Designing a minibinder for kinase-associated lipoprotein B from Bacillales

Target sequence: MNHAGFTAGSLVRASYKTGEYIGEVVEQSSPAKAAVKILAVVKHPKQGNLHHPDNPDVAFFHQRRALSYQEIALMPIETIRPYQGSVPDYHQSLQQALEADMEEMRRTIRFAEKCLAELEQLKKEY

Starting binder: GREKEIIALFRLLYQRGDPRLVRQVYRLYREYEAKDPFDDEAFLDDAYVILQRNGVLDGEFEYQVHKEAREL

Computed backbone of the complex, before any changes:
Amino acid sequence: MNHAGFTAGSLVRASYKTGEYIGEVVEQSSPAKAAVKILAVVKHPKQGNLHHPDNPDVAFFHQRRALSYQEIALMPIETIRPYQGSVPDYHQSLQQALEADMEEMRRTIRFAEKCLAELEQLKKEY
Amino acid sequence: GREKEIIALFRLLYQRGDPRLVRQVYRLYREYEAKDPFDDEAFLDDAYVILQRNGVLDGEFEYQVHKEAREL
């Protein structure tokens, strides 16, 4: 009975795999999951195989789309929390989430390139 | 642990009437079955990605699969 944000009609922030969304609770489908209707994207899903994280050489490298506007998806109860605030425009939120994820990836690439350059220099010195 | 969901997945796939998609997901199932132990979480995740790439709203489909699995 202490599951805040699980009542039908509740506005929530919740996760589906690696993506985060604002949505409306439809029902609690099981003890562990609630069905949530998607209204906006907070964080774009990560790319790649979630069961082999950080491995670029997997046989099936996943392209993962964000959940669509008004799509109903099962969210783990432990990721659901009440959301207070205005609901952003879905399309704007999607574009902003995508661009943020892309910038994070570009930053990670630049960092890895710098690390490799230092190691290559060390290799010359050993 | 996800046997009922896998059964429901294939039932709903067959109901959609797209035999190429069914074969693709079944081929994936056989690849995972050859591994020991069978990683049902990874199989299902891969399966839903295949569905998404074939134009299926994978979140909606998974919701339907869970409903079907509860009846099994």

All structures and binding effects described here are computed, not measured.

1. E60->Y + E62->Q + R70->Y, in binder helix 4. E60 packs against and hydrogen-bonds to target E71 and I72, E62 bonds to target Y16, and R70 to the target's S29 backbone. Predicted binding is about unchanged, and the starting design stays. Y60 keeps its backbone bonds and Q62 still reaches Y16, while Y70 makes no lasting contact, suggesting that the S29 bond is dispensable.

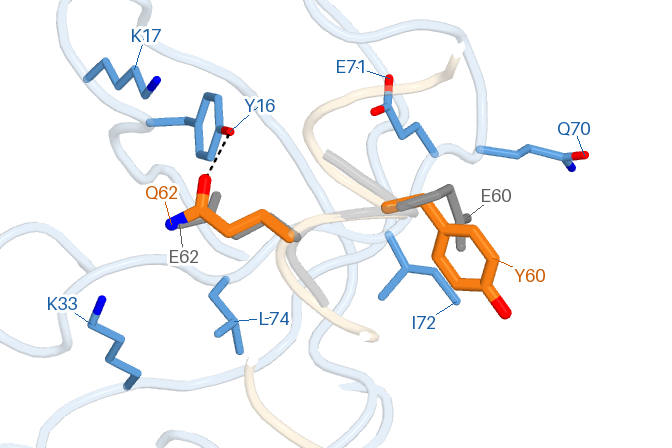
E60->Y and E62->Q near target Y16, E71 and I72, with old side chains gray, new ones orange and target residues blue. Only one of the repeated predictions is pictured each time, with dashes for its possible hydrogen bonds; the text counts only contacts that most of the models share.

2. D58->H + E62->A + R70->P. Binder D58 sits near the like-charged target E71, while E62 and R70 bond to target Y16 and S29. The design underperforms the start in silico. H58 packs against Y16, but both hydrogen bonds go, and binder helix 3 loses its packing on target F60. Those losses probably outweigh the relief of repulsion.

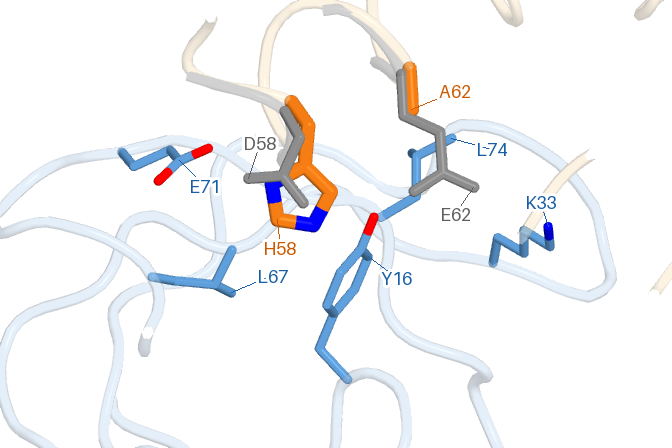
D58->H and E62->A near target Y16, E71 and L74.

3. D46->T + V49->T, in helix 3. Both old residues lie against target F60; D46 hydrogen-bonds to target H62, and V49 packs on it. Predicted binding is weaker than for the start. T46 preserves both contacts, but T49 touches only H62. A hydroxyl in place of a valine methyl likely suits the F60 ring less well.

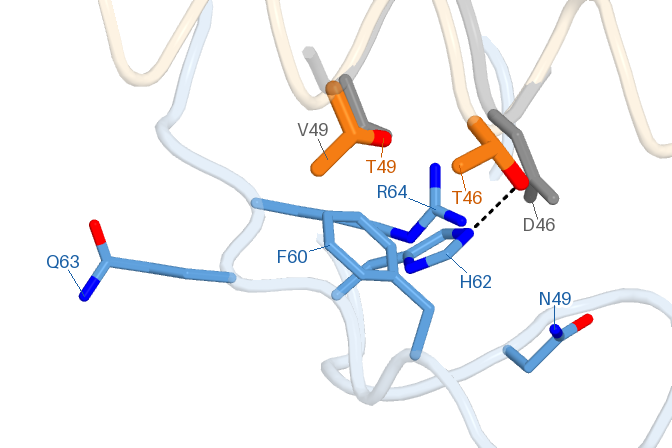
V49->T and D46->T beside target F60 and H62.

4. D46->Y + Y48->E + E60->S. Binder D46 contacts target F60 and H62, Y48 grazes target K17, and E60 lies along target E71 and I72. The calculation strongly disfavors this design relative to the start. E48 gains a salt bridge to K17, but the pose shifts: Y46 lacks the H62 hydrogen bond, S60 leaves E71, and binder V49 and I50 leave F60. The new contacts apparently cannot replace the old fit.

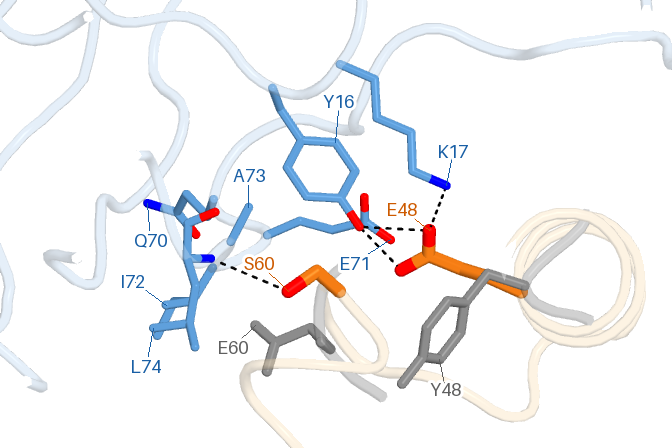
E60->S and Y48->E near target Y16, K17, I72 and L74.

5. A42->E + L57->Q + E60->Q. A42 in helix 3 rests on target H51, L57 in the following loop on target E71, and E60 on target E71 and I72. The design outperforms the start in silico and becomes the best design so far, carrying all three changes forward. E42 adds a hydrogen bond to target H52, Q57 adds one to target S68, and Q60 keeps its contacts while shedding a negative charge beside E71. Any of these may contribute.

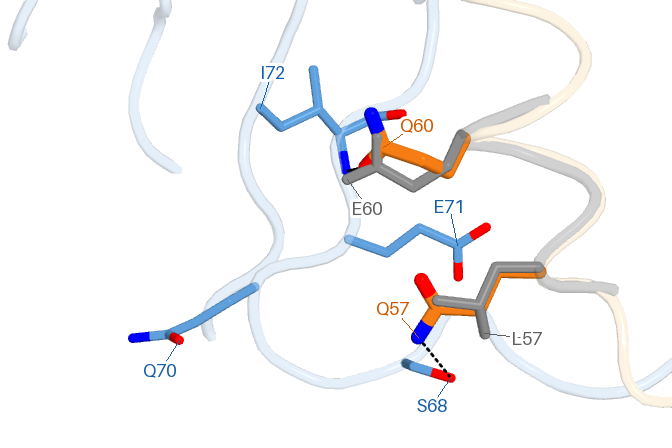
E60->Q and L57->Q beside target S68, E71 and I72.

6. E42->D + Q52->R + Y63->T. Binder E42 contacts target H51 and H52, and Q52 bonds to the target backbone at Q63 and R65. Y63 in helix 4 bonds to target E27 and packs on target A35, I72 and L74. Against the best design so far, the changes are predicted to be severely damaging, and no reliable pose emerges. Threonine is probably too small to replace the ring, and R52 may be repelled by target R64 and R65.

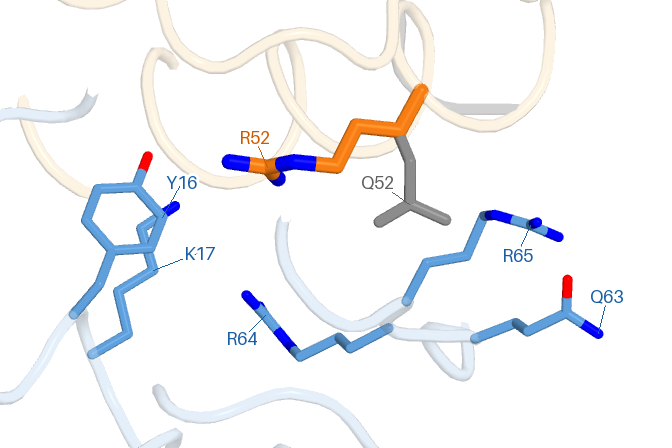
Q52->R near target Q63, R64 and R65, with the variant laid onto the earlier design's pose.

7. E31->I + E41->D + D58->G. E31 in helix 2 has no stable target contact, E41 brushes target H51, and D58 is near target E71. Predicted affinity decreases from the best design so far. I31 and D41 gain nothing, and G58 removes the like-charge pairing, but binder Q57 loses its bond to target S68 and Q60 its packing on E71. The responsible change is unclear.

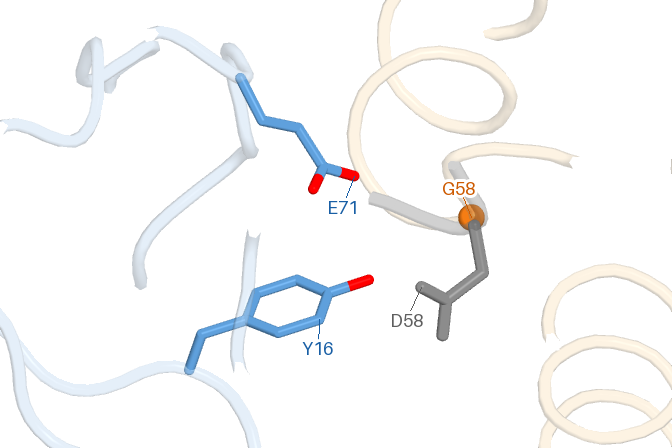
D58->G near target Y16 and E71.

8. E33->R + I50->F + Q57->P. Binder E33 makes no lasting contact, I50 packs on target F60, and Q57 contacts target S68 and E71. Predicted binding is much weaker than for the best design so far. Neither F50 nor P57 holds a contact, R33 approaches the like-charged target K33, and F60 trades binder helix 3 partners for R11 and Y14. Lost packing and added repulsion are both plausible causes.

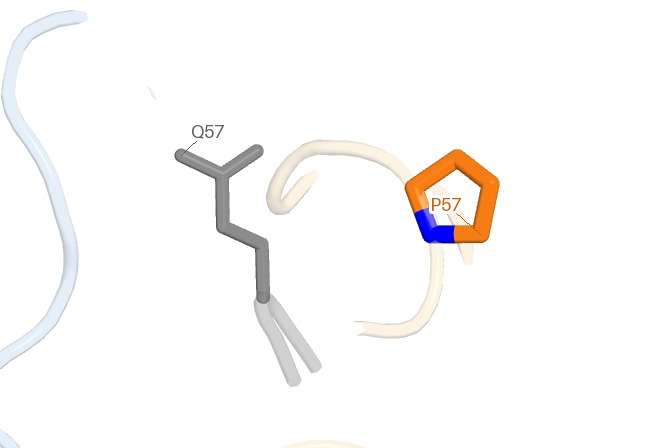
Q57->P, with the old binder laid onto the new pose and no target residue close enough to draw.

9. Q60->K + Y63->E + R70->L. Binder Q60 holds target E71 and I72, Y63 sits among target E27, A35, I72 and L74, and R70 bonds to target S29. The design falls far below the best design so far in silico, with no trustworthy pose. Glutamate at 63 would put a negative charge beside E27 and against nonpolar side chains, a likely mismatch.

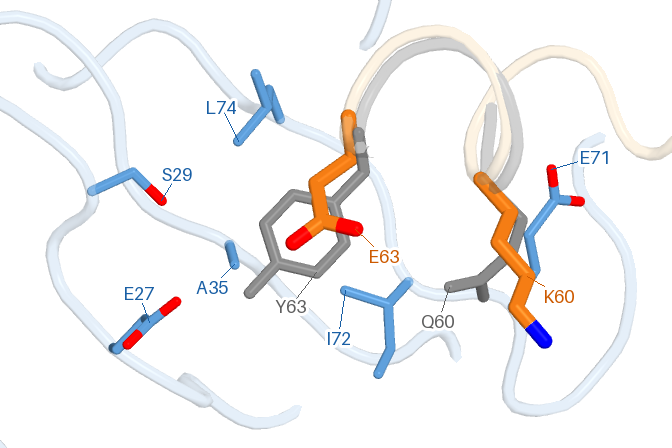
Y63->E and Q60->K near target E27, A35, E71, I72 and L74.

10. E31->I + R53->N. Binder E31 has no regular target partner, while R53 in helix 3 lies against target F60. The calculation disfavors the pair relative to the best design so far. N53 only skims target Q63, and binder D46, V49 and I50 also lose F60. The long arginine may help seat that ring, although I31, shared with design 7, could have an indirect cost.

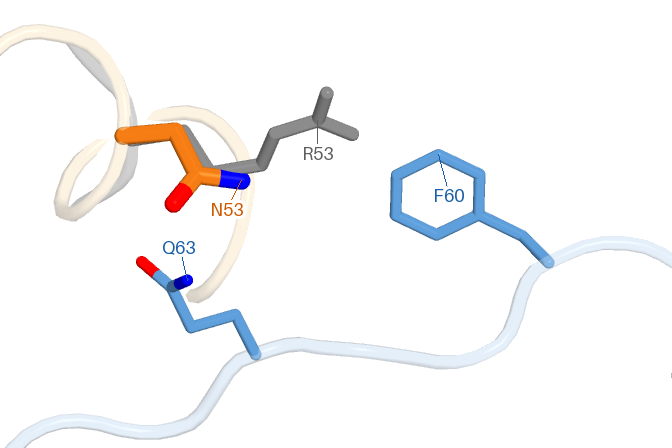
R53->N near target F60 and Q63.

11. E42->K + V49->K. Binder E42 contacts target H51 and H52, and V49 packs on target F60 and H62. Predicted affinity decreases sharply from the best design so far. K42 loses the H52 bond, K49 sits against the positive target R64, and binder positions 46, 49 and 50 all lose F60. Positive charge seems poorly suited to this patch.

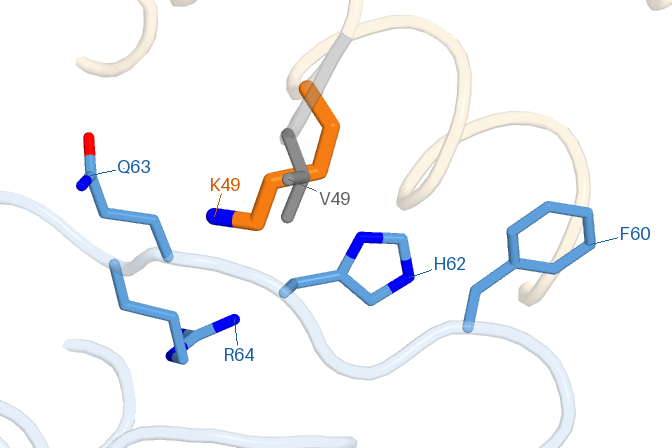
V49->K beside target F60, H62 and R64.

12. R16->L + D58->G. R16 in helix 1 has no stable target contact, and D58 is close to target E71. The pair is predicted to be advantageous over the best design so far, and both changes are carried forward. L16 gains no contact, G58 removes the like-charge pairing, and binder E62 now packs on target Y16, although the binder's R53 and Q57 lose target F60 and S68, respectively. Less repulsion may help, but design 7 also contains G58, so the accompanying changes evidently matter. The contacts do not explain any role for L16.

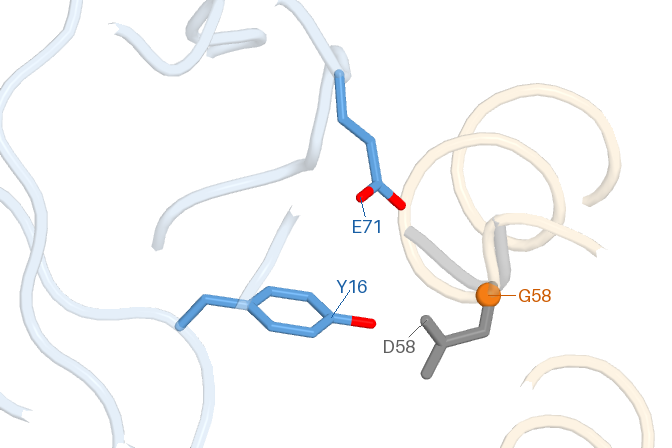
D58->G beside target Y16 and E71.

13. D45->Q + Q52->N, in helix 3. D45 forms salt bridges with target K17 and R64, and Q52 bonds to the backbone of target R65. The design greatly underperforms the new best design so far in silico. Q45 bonds to target L50 and H62 but forfeits both salt bridges, the shorter N52 loses its backbone bond, and binder V49 and I50 leave target F60. Neutral bonds probably substitute poorly for the charge pairs.

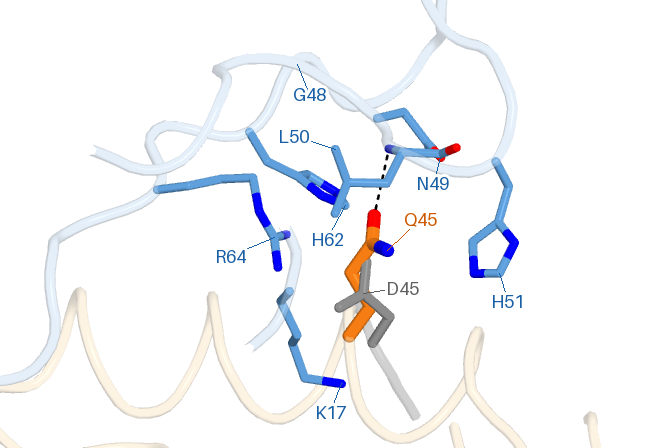
D45->Q among target K17, L50, H62 and R64.

14. Y63->P + R70->F. Binder Y63 contacts target E27, A35, I72 and L74, and R70 bonds to target S29. The pair is predicted to be highly damaging to the best design so far, leaving no dependable pose. Proline removes the ring and hydroxyl and may distort helix 4. Since an aromatic residue at 70 is tolerated in design 1, P63 is the likelier cause.

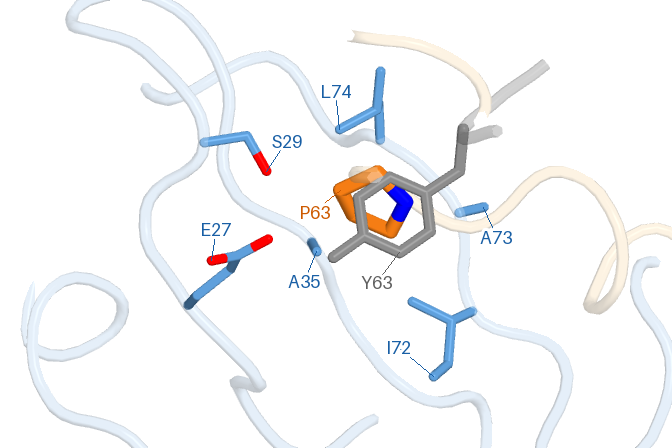
Y63->P near target E27, A35, I72 and L74, with the variant laid onto the earlier design's pose.

15. E42->N + E62->S. Binder E42 packs on target H51 and bonds to target H52, while E62 bonds to and packs on target Y16. Predicted binding is far weaker than for the best design so far. N42 bonds to H51 instead of H52, S62 scarcely reaches Y16, and binder D45 loses its packing on H51. Both replacements may simply be too short.

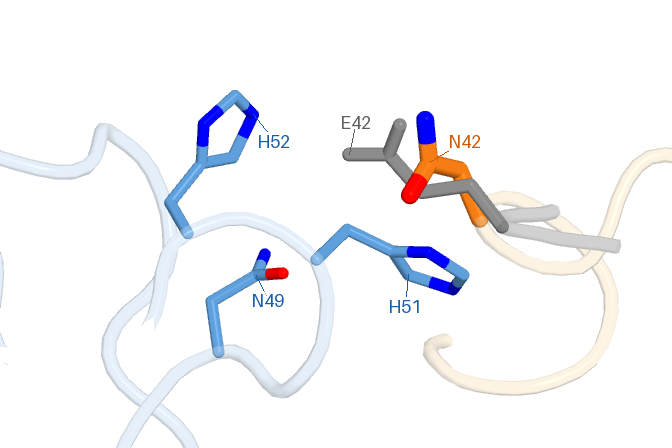
E42->N beside target H51 and H52.

16. V49->I + Q60->N + E62->L. Binder V49 packs on target F60 and H62, Q60 on target E71 and I72, and E62 contacts target Y16. The calculation strongly disfavors this design against the best design so far. I49 keeps its packing and adds target R64, but N60 stops packing on I72 and L62 cannot hydrogen-bond to Y16. The helix 4 losses are the more likely explanation.

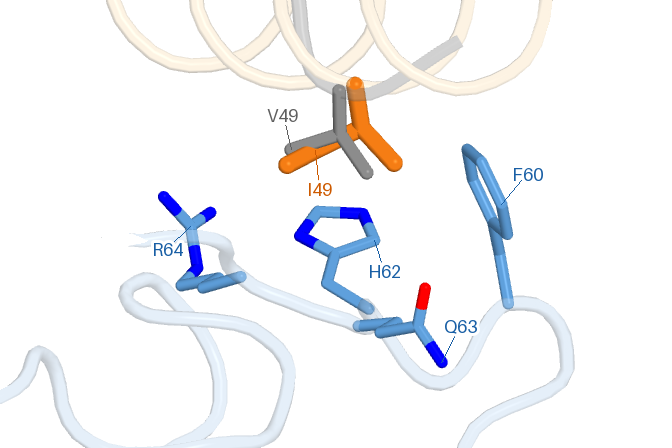
V49->I beside target F60, H62 and R64.

Design 12 is the best overall, carrying R16->L + A42->E + L57->Q + D58->G + E60->Q. Its modelled interface is confident, and its predicted binding is far stronger than the start's.

Final binder: GREKEIIALFRLLYQLGDPRLVRQVYRLYREYEAKDPFDDEEFLDDAYVILQRNGVQGGQFEYQVHKEAREL

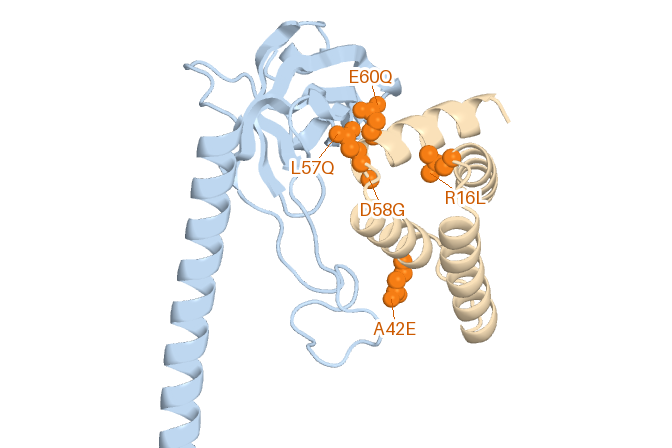
The final complex, with the target pale blue, the binder pale orange and side chains that differ from the start as orange spheres.

The predictions favor a binder that holds two patches, though changes always come in groups, so individual preferences are inferred. On helix 3, they favor glutamate at 42 for target H51 and H52, aspartate at 45 between target K17 and R64, and glutamine at 52 for the target's R65 backbone. Binder D46, V49 and I50 cover target F60, with D46 also bonding to target H62.

On helix 4, they favor tyrosine at 63, packed on target A35, I72 and L74 and bonded to target E27; every design replacing it loses a reliable pose. Position 62 suits a long polar side chain that reaches target Y16. Binder G59 and Q60 hydrogen-bond along the target strand at E71 and I72, where neutral residues at 58 and 60 appear useful. The bond from binder R70 seems optional.

The predictions argue against positive charge near target R64 and R65, shortened polar side chains at binder positions 42, 52 and 62, and changes that pull helix 3 away from target F60.